The target is phosphoribosylpyrophosphate synthetase from Mucilaginibacter, or possibly one domain of it.

Target sequence: MNNYSNKEEAIIDLQKKGYEFDYVLKSENLLCVQNRELLNPDDFEIVETHLFEREAVNDRGCVIYAIASMHNGLKGILMIAFNTFTNGLSIHLWSKLSAALICQPT

Starting binder: MMTREEAFEFAKGAVLLADLAKEYPTFTFIDDDGNTAITVNIDDEDGGTVEVDYYEDDSVEEFEFSLEEIKEALQ

A model of the two together, with the target as the first chain:
Amino acid sequence: MNNYSNKEEAIIDLQKKGYEFDYVLKSENLLCVQNRELLNPDDFEIVETHLFEREAVNDRGCVIYAIASMHNGLKGILMIAFNTFTNGLSIHLWSKLSAALICQPT
Amino acid sequence: MMTREEAFEFAKGAVLLADLAKEYPTFTFIDDDGNTAITVNIDDEDGGTVEVDYYEDDSVEEFEFSLEEIKEALQ
């Protein structure tokens, strides 16, 4: 499980910790929304992983990753709905993201 | 070309996510070149398959797994 009551609390707390940027998931890499930088799987570290189980009423659940760039130390948040994991990720990207899930307490 | 161990890693991640979401979709992953597709299917009969499609050769490999062995590995 995680330390937060909901995903909004996790996002706010991570932002306070310096995770000021937003990453979005691409098929082979992550895209920083603010500066359009692409991070390949080997270009970032996953610092925290937070799982929010599906609530039947209002969303499908999600995973929130705290990401640190290995190139410049840039810190940002990647939020992924569970159904987004089901389509079209590269093998390398999937392997890195899923390993963080498997190794973290739920 | 893929080993059972490599296929099993895909199944572990897929089963973990499916359990958390309470949904058992088909998971599809594609290599960087777009030449290999990996599909993880979770059956409602306590198991599933990892299917590997090699587009250049038009060939397929299939690896079966049980949910019991996956959940044991995730402990």

Every structure and effect described here comes from computational prediction rather than measurement.

The first variant made two changes to the starting binder, F10→W and F27→W, and it ranked lower. F10, in the binder's first helix, had rested against target I91 and W94, while loop residue F27 lay against target F85 and T86. The variant could not be placed reliably on the target, so it is only a guess that one or both larger rings did not fit.

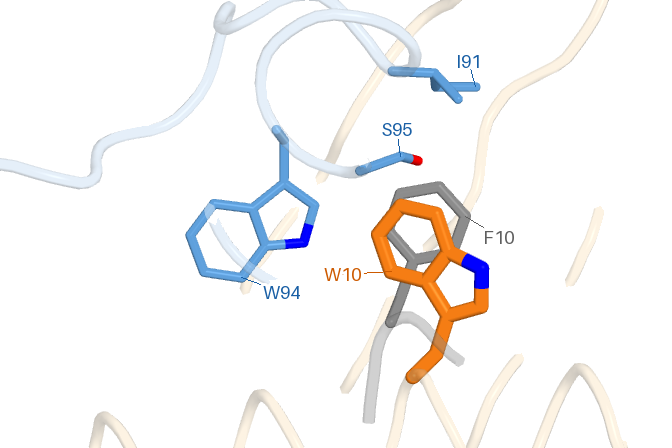
F10→W near target I91, W94 and S95, with the old side chain in gray, the new one in orange and target residues in blue. These views use one predicted model apiece and draw its polar contacts as dashes; a bond that most other predictions lack is treated as absent in the text.

Putting L20→K and A21→K into the first helix was predicted to impair binding. L20 had touched target L51, E53 and F82, and A21 had also met F82. No dependable bound structure emerged, but charged side chains would plausibly suit this largely nonpolar patch poorly.

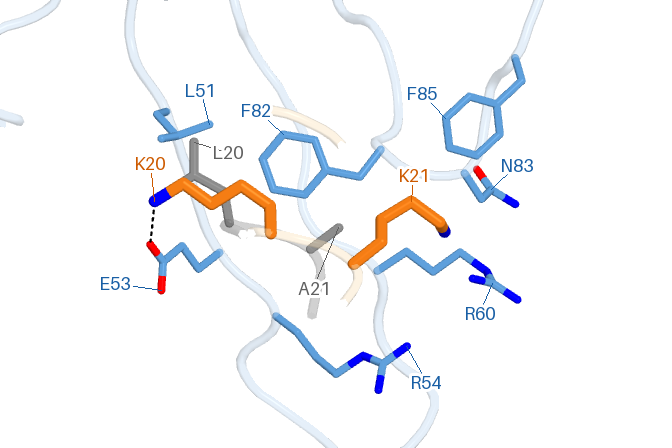
L20→K and A21→K, with target residues including L51, E53 and F82.

L20→M alone left the ranking about the same, so the starting binder remained the working design. Methionine kept the contacts with target L51, E53 and F82 and added a backbone hydrogen bond to target R54. Another hydrophobic side chain of similar size was apparently an even trade.

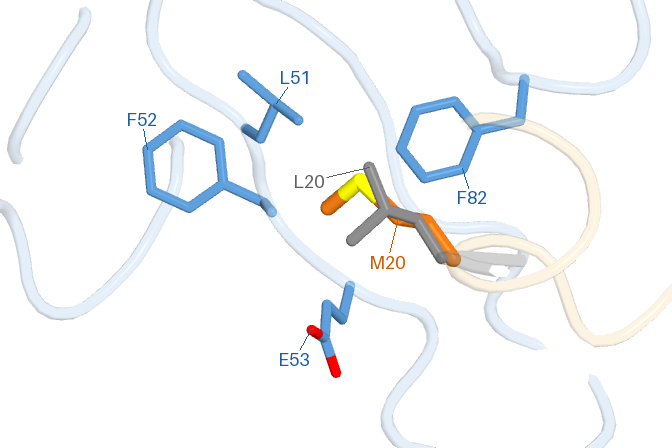
L20→M beside target L51, F52, E53 and F82.

F29→P, in the binder's loop, ranked far higher and became the working design. Phenylalanine had contacted target W94, whereas proline sat against both I91 and W94. Binder F27 also reached target W94, and binder K22 formed a salt bridge with target E53. Proline restricts the backbone, so it may have held the loop in a shape that matched this hydrophobic surface.

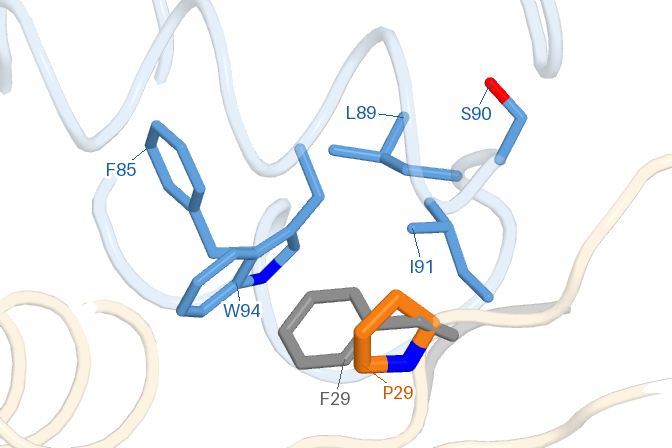
F29→P among target F85, L89, S90, I91 and W94.

The next variant paired K12→R in the first helix with D32→E in the loop, and it ranked lower. Arginine touched target I102 just as lysine had. Glutamate still lay against target E28, though without the close approach of negative charges seen with aspartate. These contacts do not explain the drop.

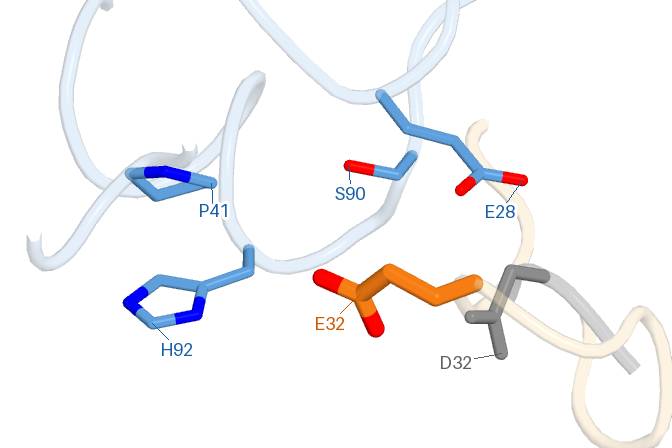
D32→E with target E28, P41, S90 and H92.

The loop change T28→S was predicted to impair binding. Serine kept the backbone-to-backbone hydrogen bond with target T86 but lost the one that threonine's side chain had made to that residue's backbone. This loss may have outweighed a shift at binder D32, which moved away from target E28 and hydrogen-bonded to target S90.

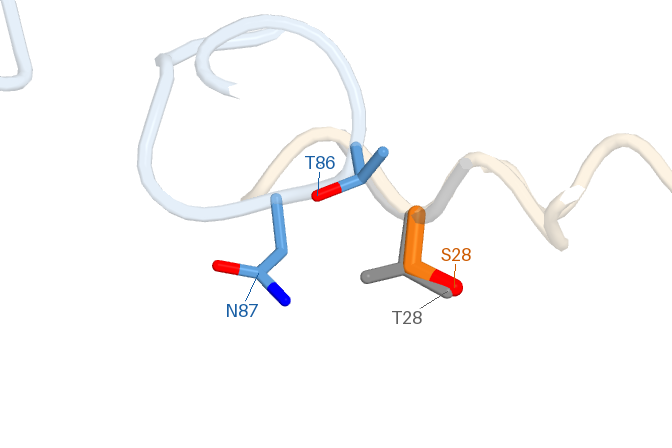
T28→S next to target T86 and N87.

With D19→E in the first helix and D32→P in the loop, the design ranked higher, and both changes were carried forward. Position 19 had no consistent target contact before or after. P32 still touched target E28 but no longer placed a negative charge beside it, and binder I30 gained contacts with target G88 and L89. The salt bridge from binder K22 was lost, as were contacts from binder K12 and T36. Relief of charge repulsion is a plausible contributor, although neither change was tested alone.

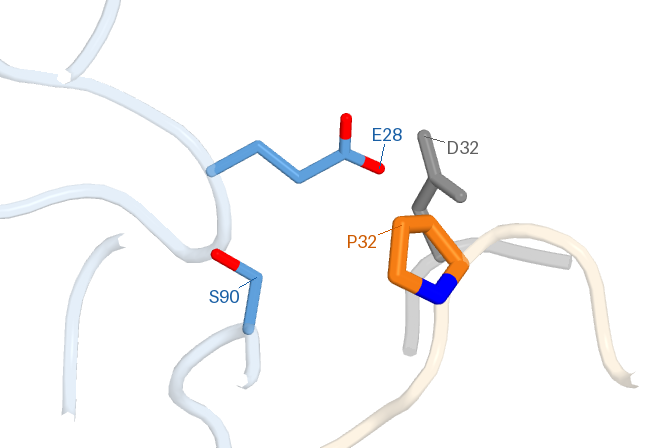
D32→P beside target E28 and S90.

Combining G13→L with the reversion P29→F gave a far lower ranking. G13, in the first helix, had only grazed target W94 and I102, while P29 had been seated on target I91 and W94. The variant's position on the target was too uncertain to interpret. Crowding at position 13, loss of the proline, or both could have been responsible.

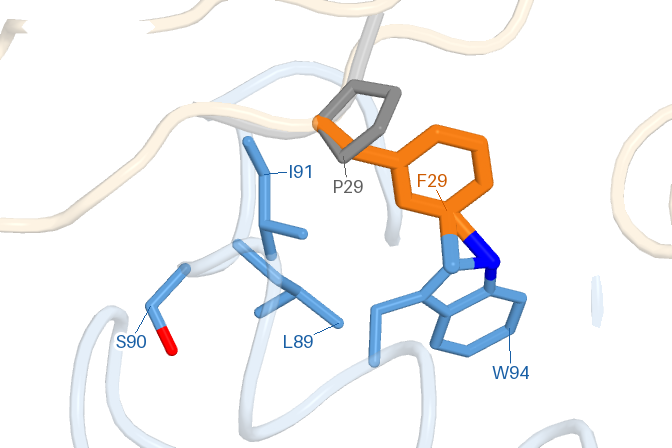
P29→F near target L89, S90, I91 and W94.

Two neighboring loop changes, K22→W and E23→D, were predicted to improve binding and entered the working design. K22 by then had no stable partner, whereas tryptophan lay against target R54 and A56. The shorter D23 gave up a salt bridge with target R60. Binder A21 gained a backbone hydrogen bond to target R54 and binder P32 reached target S90, while binder L20 left target L51. A broad aromatic ring suits the flat face and aliphatic stem of arginine, so the tryptophan may have driven the gain, but its effect was not isolated.

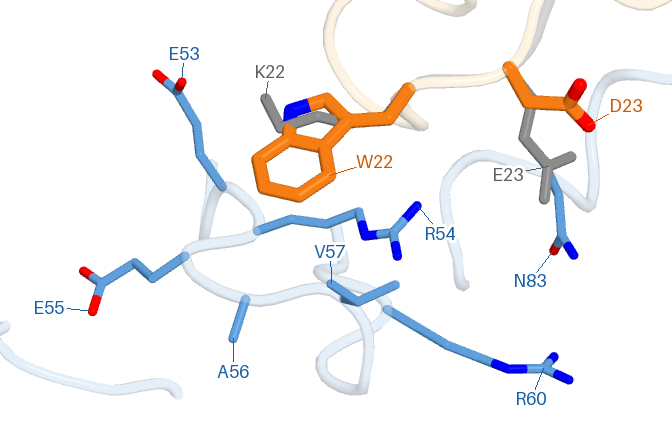
K22→W and E23→D, with target residues including R54, A56 and R60.

G13→L together with D23→E ranked far lower. Glutamate restored the salt bridge to target R60. Leucine pressed against target W94 and S98, which glycine had only brushed, and binder L17 lost target L101. One reading is that added bulk disturbed the close fit between the binder and target helices.

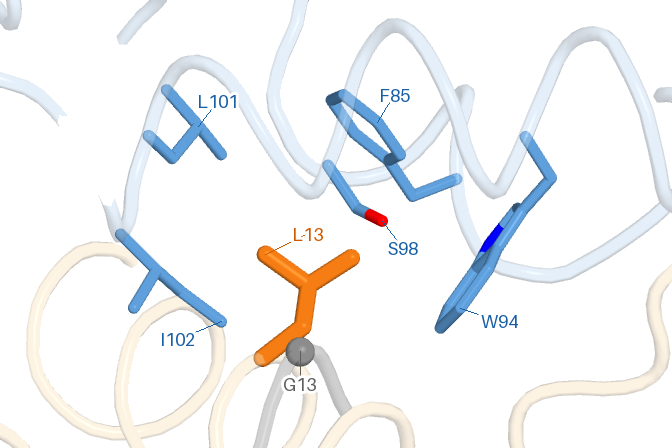
G13→L among target F85, W94, S98, L101 and I102.

A variant carrying L20→M and P29→F was predicted to impair binding severely. Methionine added a contact with target L51 and a backbone hydrogen bond to target R54. Phenylalanine kept target W94 but lost I91, while binder F27 lost target W94 and binder I30 lost target G88. Since L20→M had been neutral earlier, suspicion fell mainly on the loop change.

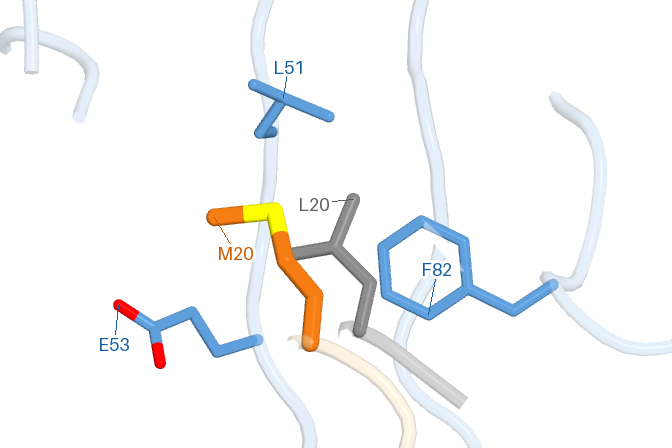
L20→M with target L51, E53 and F82.

When T28→S accompanied P29→F, the design ranked lower. S28 retained the backbone bond to target T86, and F29 touched target T86 as well as I91 and W94. However, binder F27 lost target W94, and binder I30 lost both its contact with target G88 and its backbone bond to target L89. The ring seemingly found room at its neighbors' expense.

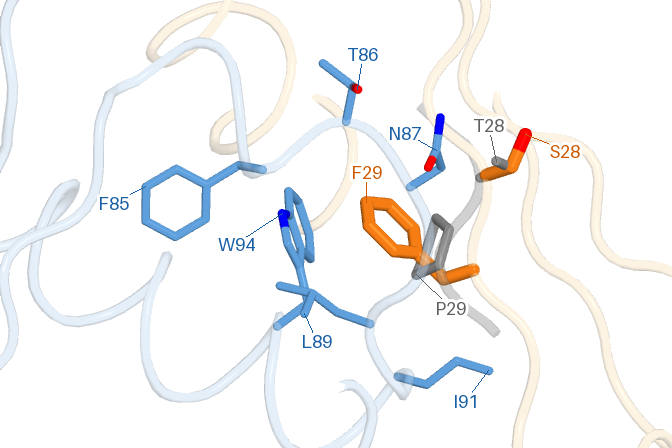
P29→F and T28→S, with target residues including T86, I91 and W94.

On its own, P29→F ranked far lower. Phenylalanine touched target I91 and W94, as proline had, but binder F27 came away from target F85 and W94, and binder I30 from target G88. This variant isolated the proline's value and suggested that it lay in organizing the surrounding loop.

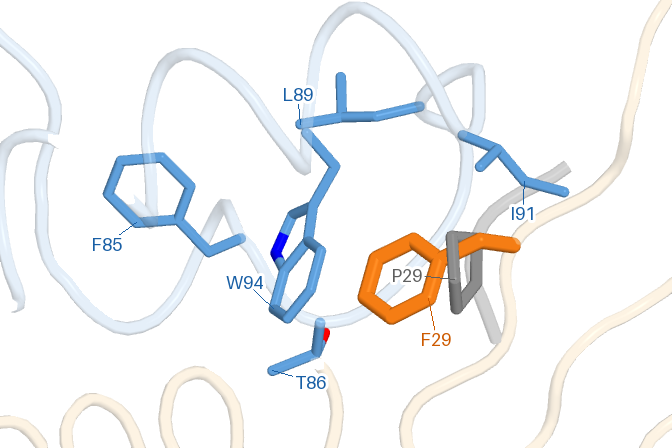
P29→F among target F85, T86, L89, I91 and W94.

Making G13→L and L20→M together was predicted to impair binding greatly. L13 contacted target W94, S98, L101 and I102, and M20 added target L51. Yet binder F10 lost target I91, binder L17 lost target W94, and binder L74 lost target I102. Given the earlier tolerance of methionine, the likelier cause was leucine acting as a wedge where glycine had allowed a close approach.

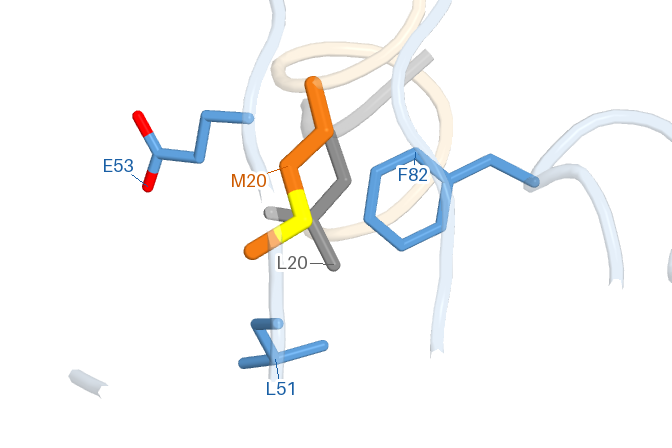
L20→M alongside target L51, E53 and F82.

A73→L, in the binder's second helix, ranked lower. Neither side chain made lasting contact with the target. Binder P25 and F27 lost their contacts in the target's F85 and T86 region, although binder K12 and I30 gained others. The effect was presumably indirect, and the contacts do not reveal its cause.

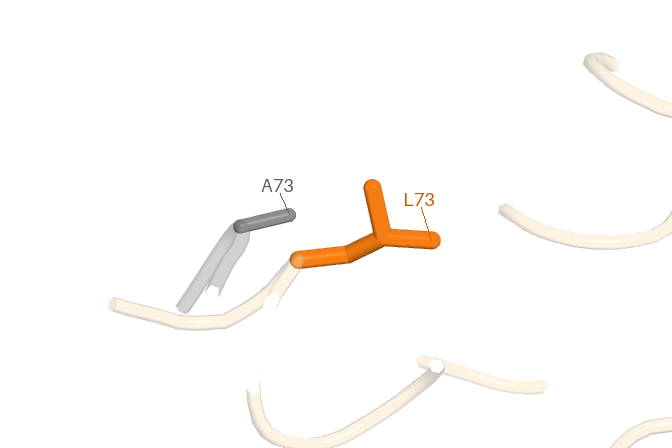
A73→L, with no target residue close enough to be drawn.

The double reversion D23→E and P29→F ranked far lower. This time E23 only skimmed target R54 and N83, with no salt bridge, and F29 kept target W94 but not I91. Binder F27, I30 and P32 lost target F85, G88 and E28, respectively, again consistent with a loop that fitted less well without P29.

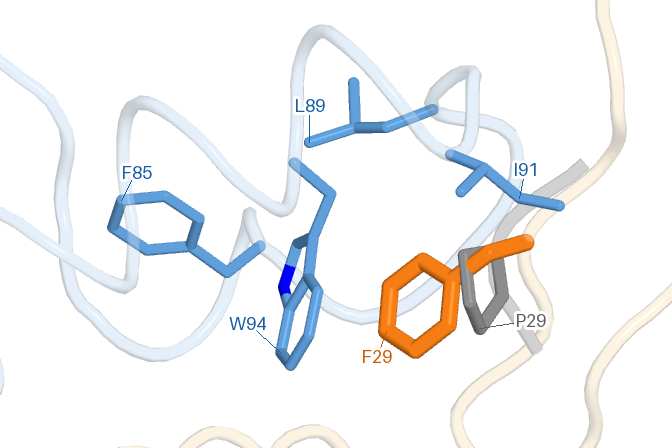
P29→F beside target F85, L89, I91 and W94.

T28→S, made alone on this working design, left predicted binding essentially unchanged and was not kept. Both residues made the same backbone bond to target T86. Threonine no longer had its side-chain hydrogen bond here, which may explain why serine was tolerated now but had been costly before.

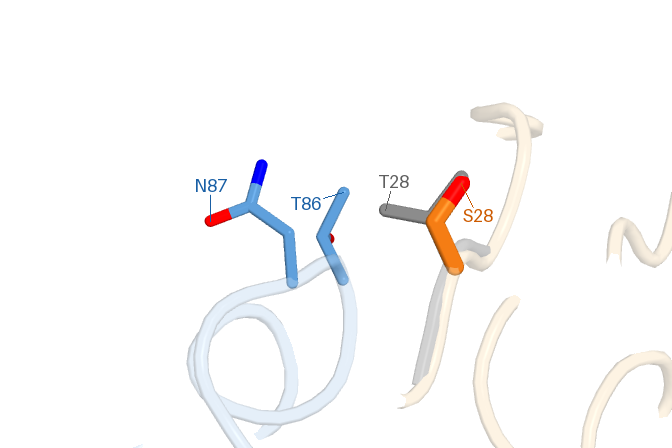
T28→S with target T86 and N87.

The best design overall carried D19→E, K22→W, E23→D, F29→P and D32→P. It ranked far higher than the start, and its interface was predicted with confidence.

Final binder: MMTREEAFEFAKGAVLLAELAWDYPTFTPIDPDGNTAITVNIDDEDGGTVEVDYYEDDSVEEFEFSLEEIKEALQ

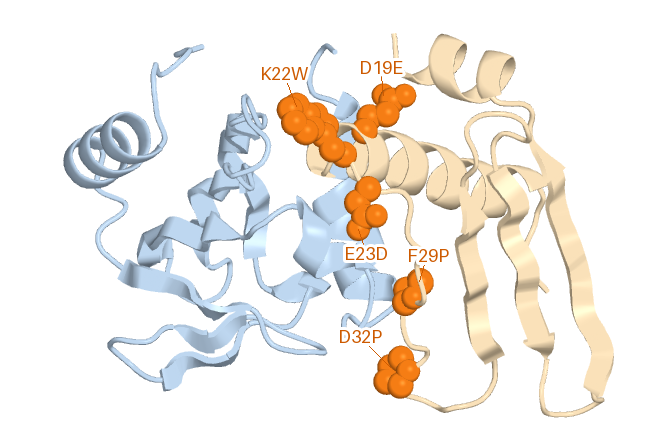
The whole final complex, with the target in pale blue, the binder in pale orange and side chains that differ from the start as orange spheres.

For this target, the predictions favor hydrophobic coverage of target F82, F85, I91, W94, L101 and I102, supplied by binder F10, L16, L17, L20, F27, P29, I38 and L74. They also favor a loop whose backbone, at binder T28 and I30, hydrogen-bonds to target T86, L89 and I91. Proline at binder position 29 is the best-supported choice. Paired changes give more tentative support to tryptophan at 22, against target R54 and A56, and to uncharged proline at 32, beside target E28. Binder position 20 accepts leucine or methionine, while threonine is safer than serine at 28.

The changes to avoid in the binder are phenylalanine at 29, leucine at 73, the tryptophan pair at 10 and 27, and the lysine pair at 20 and 21. Position 13 is probably best left as glycine: leucine was never tried there alone, but every variant containing it ranked far lower.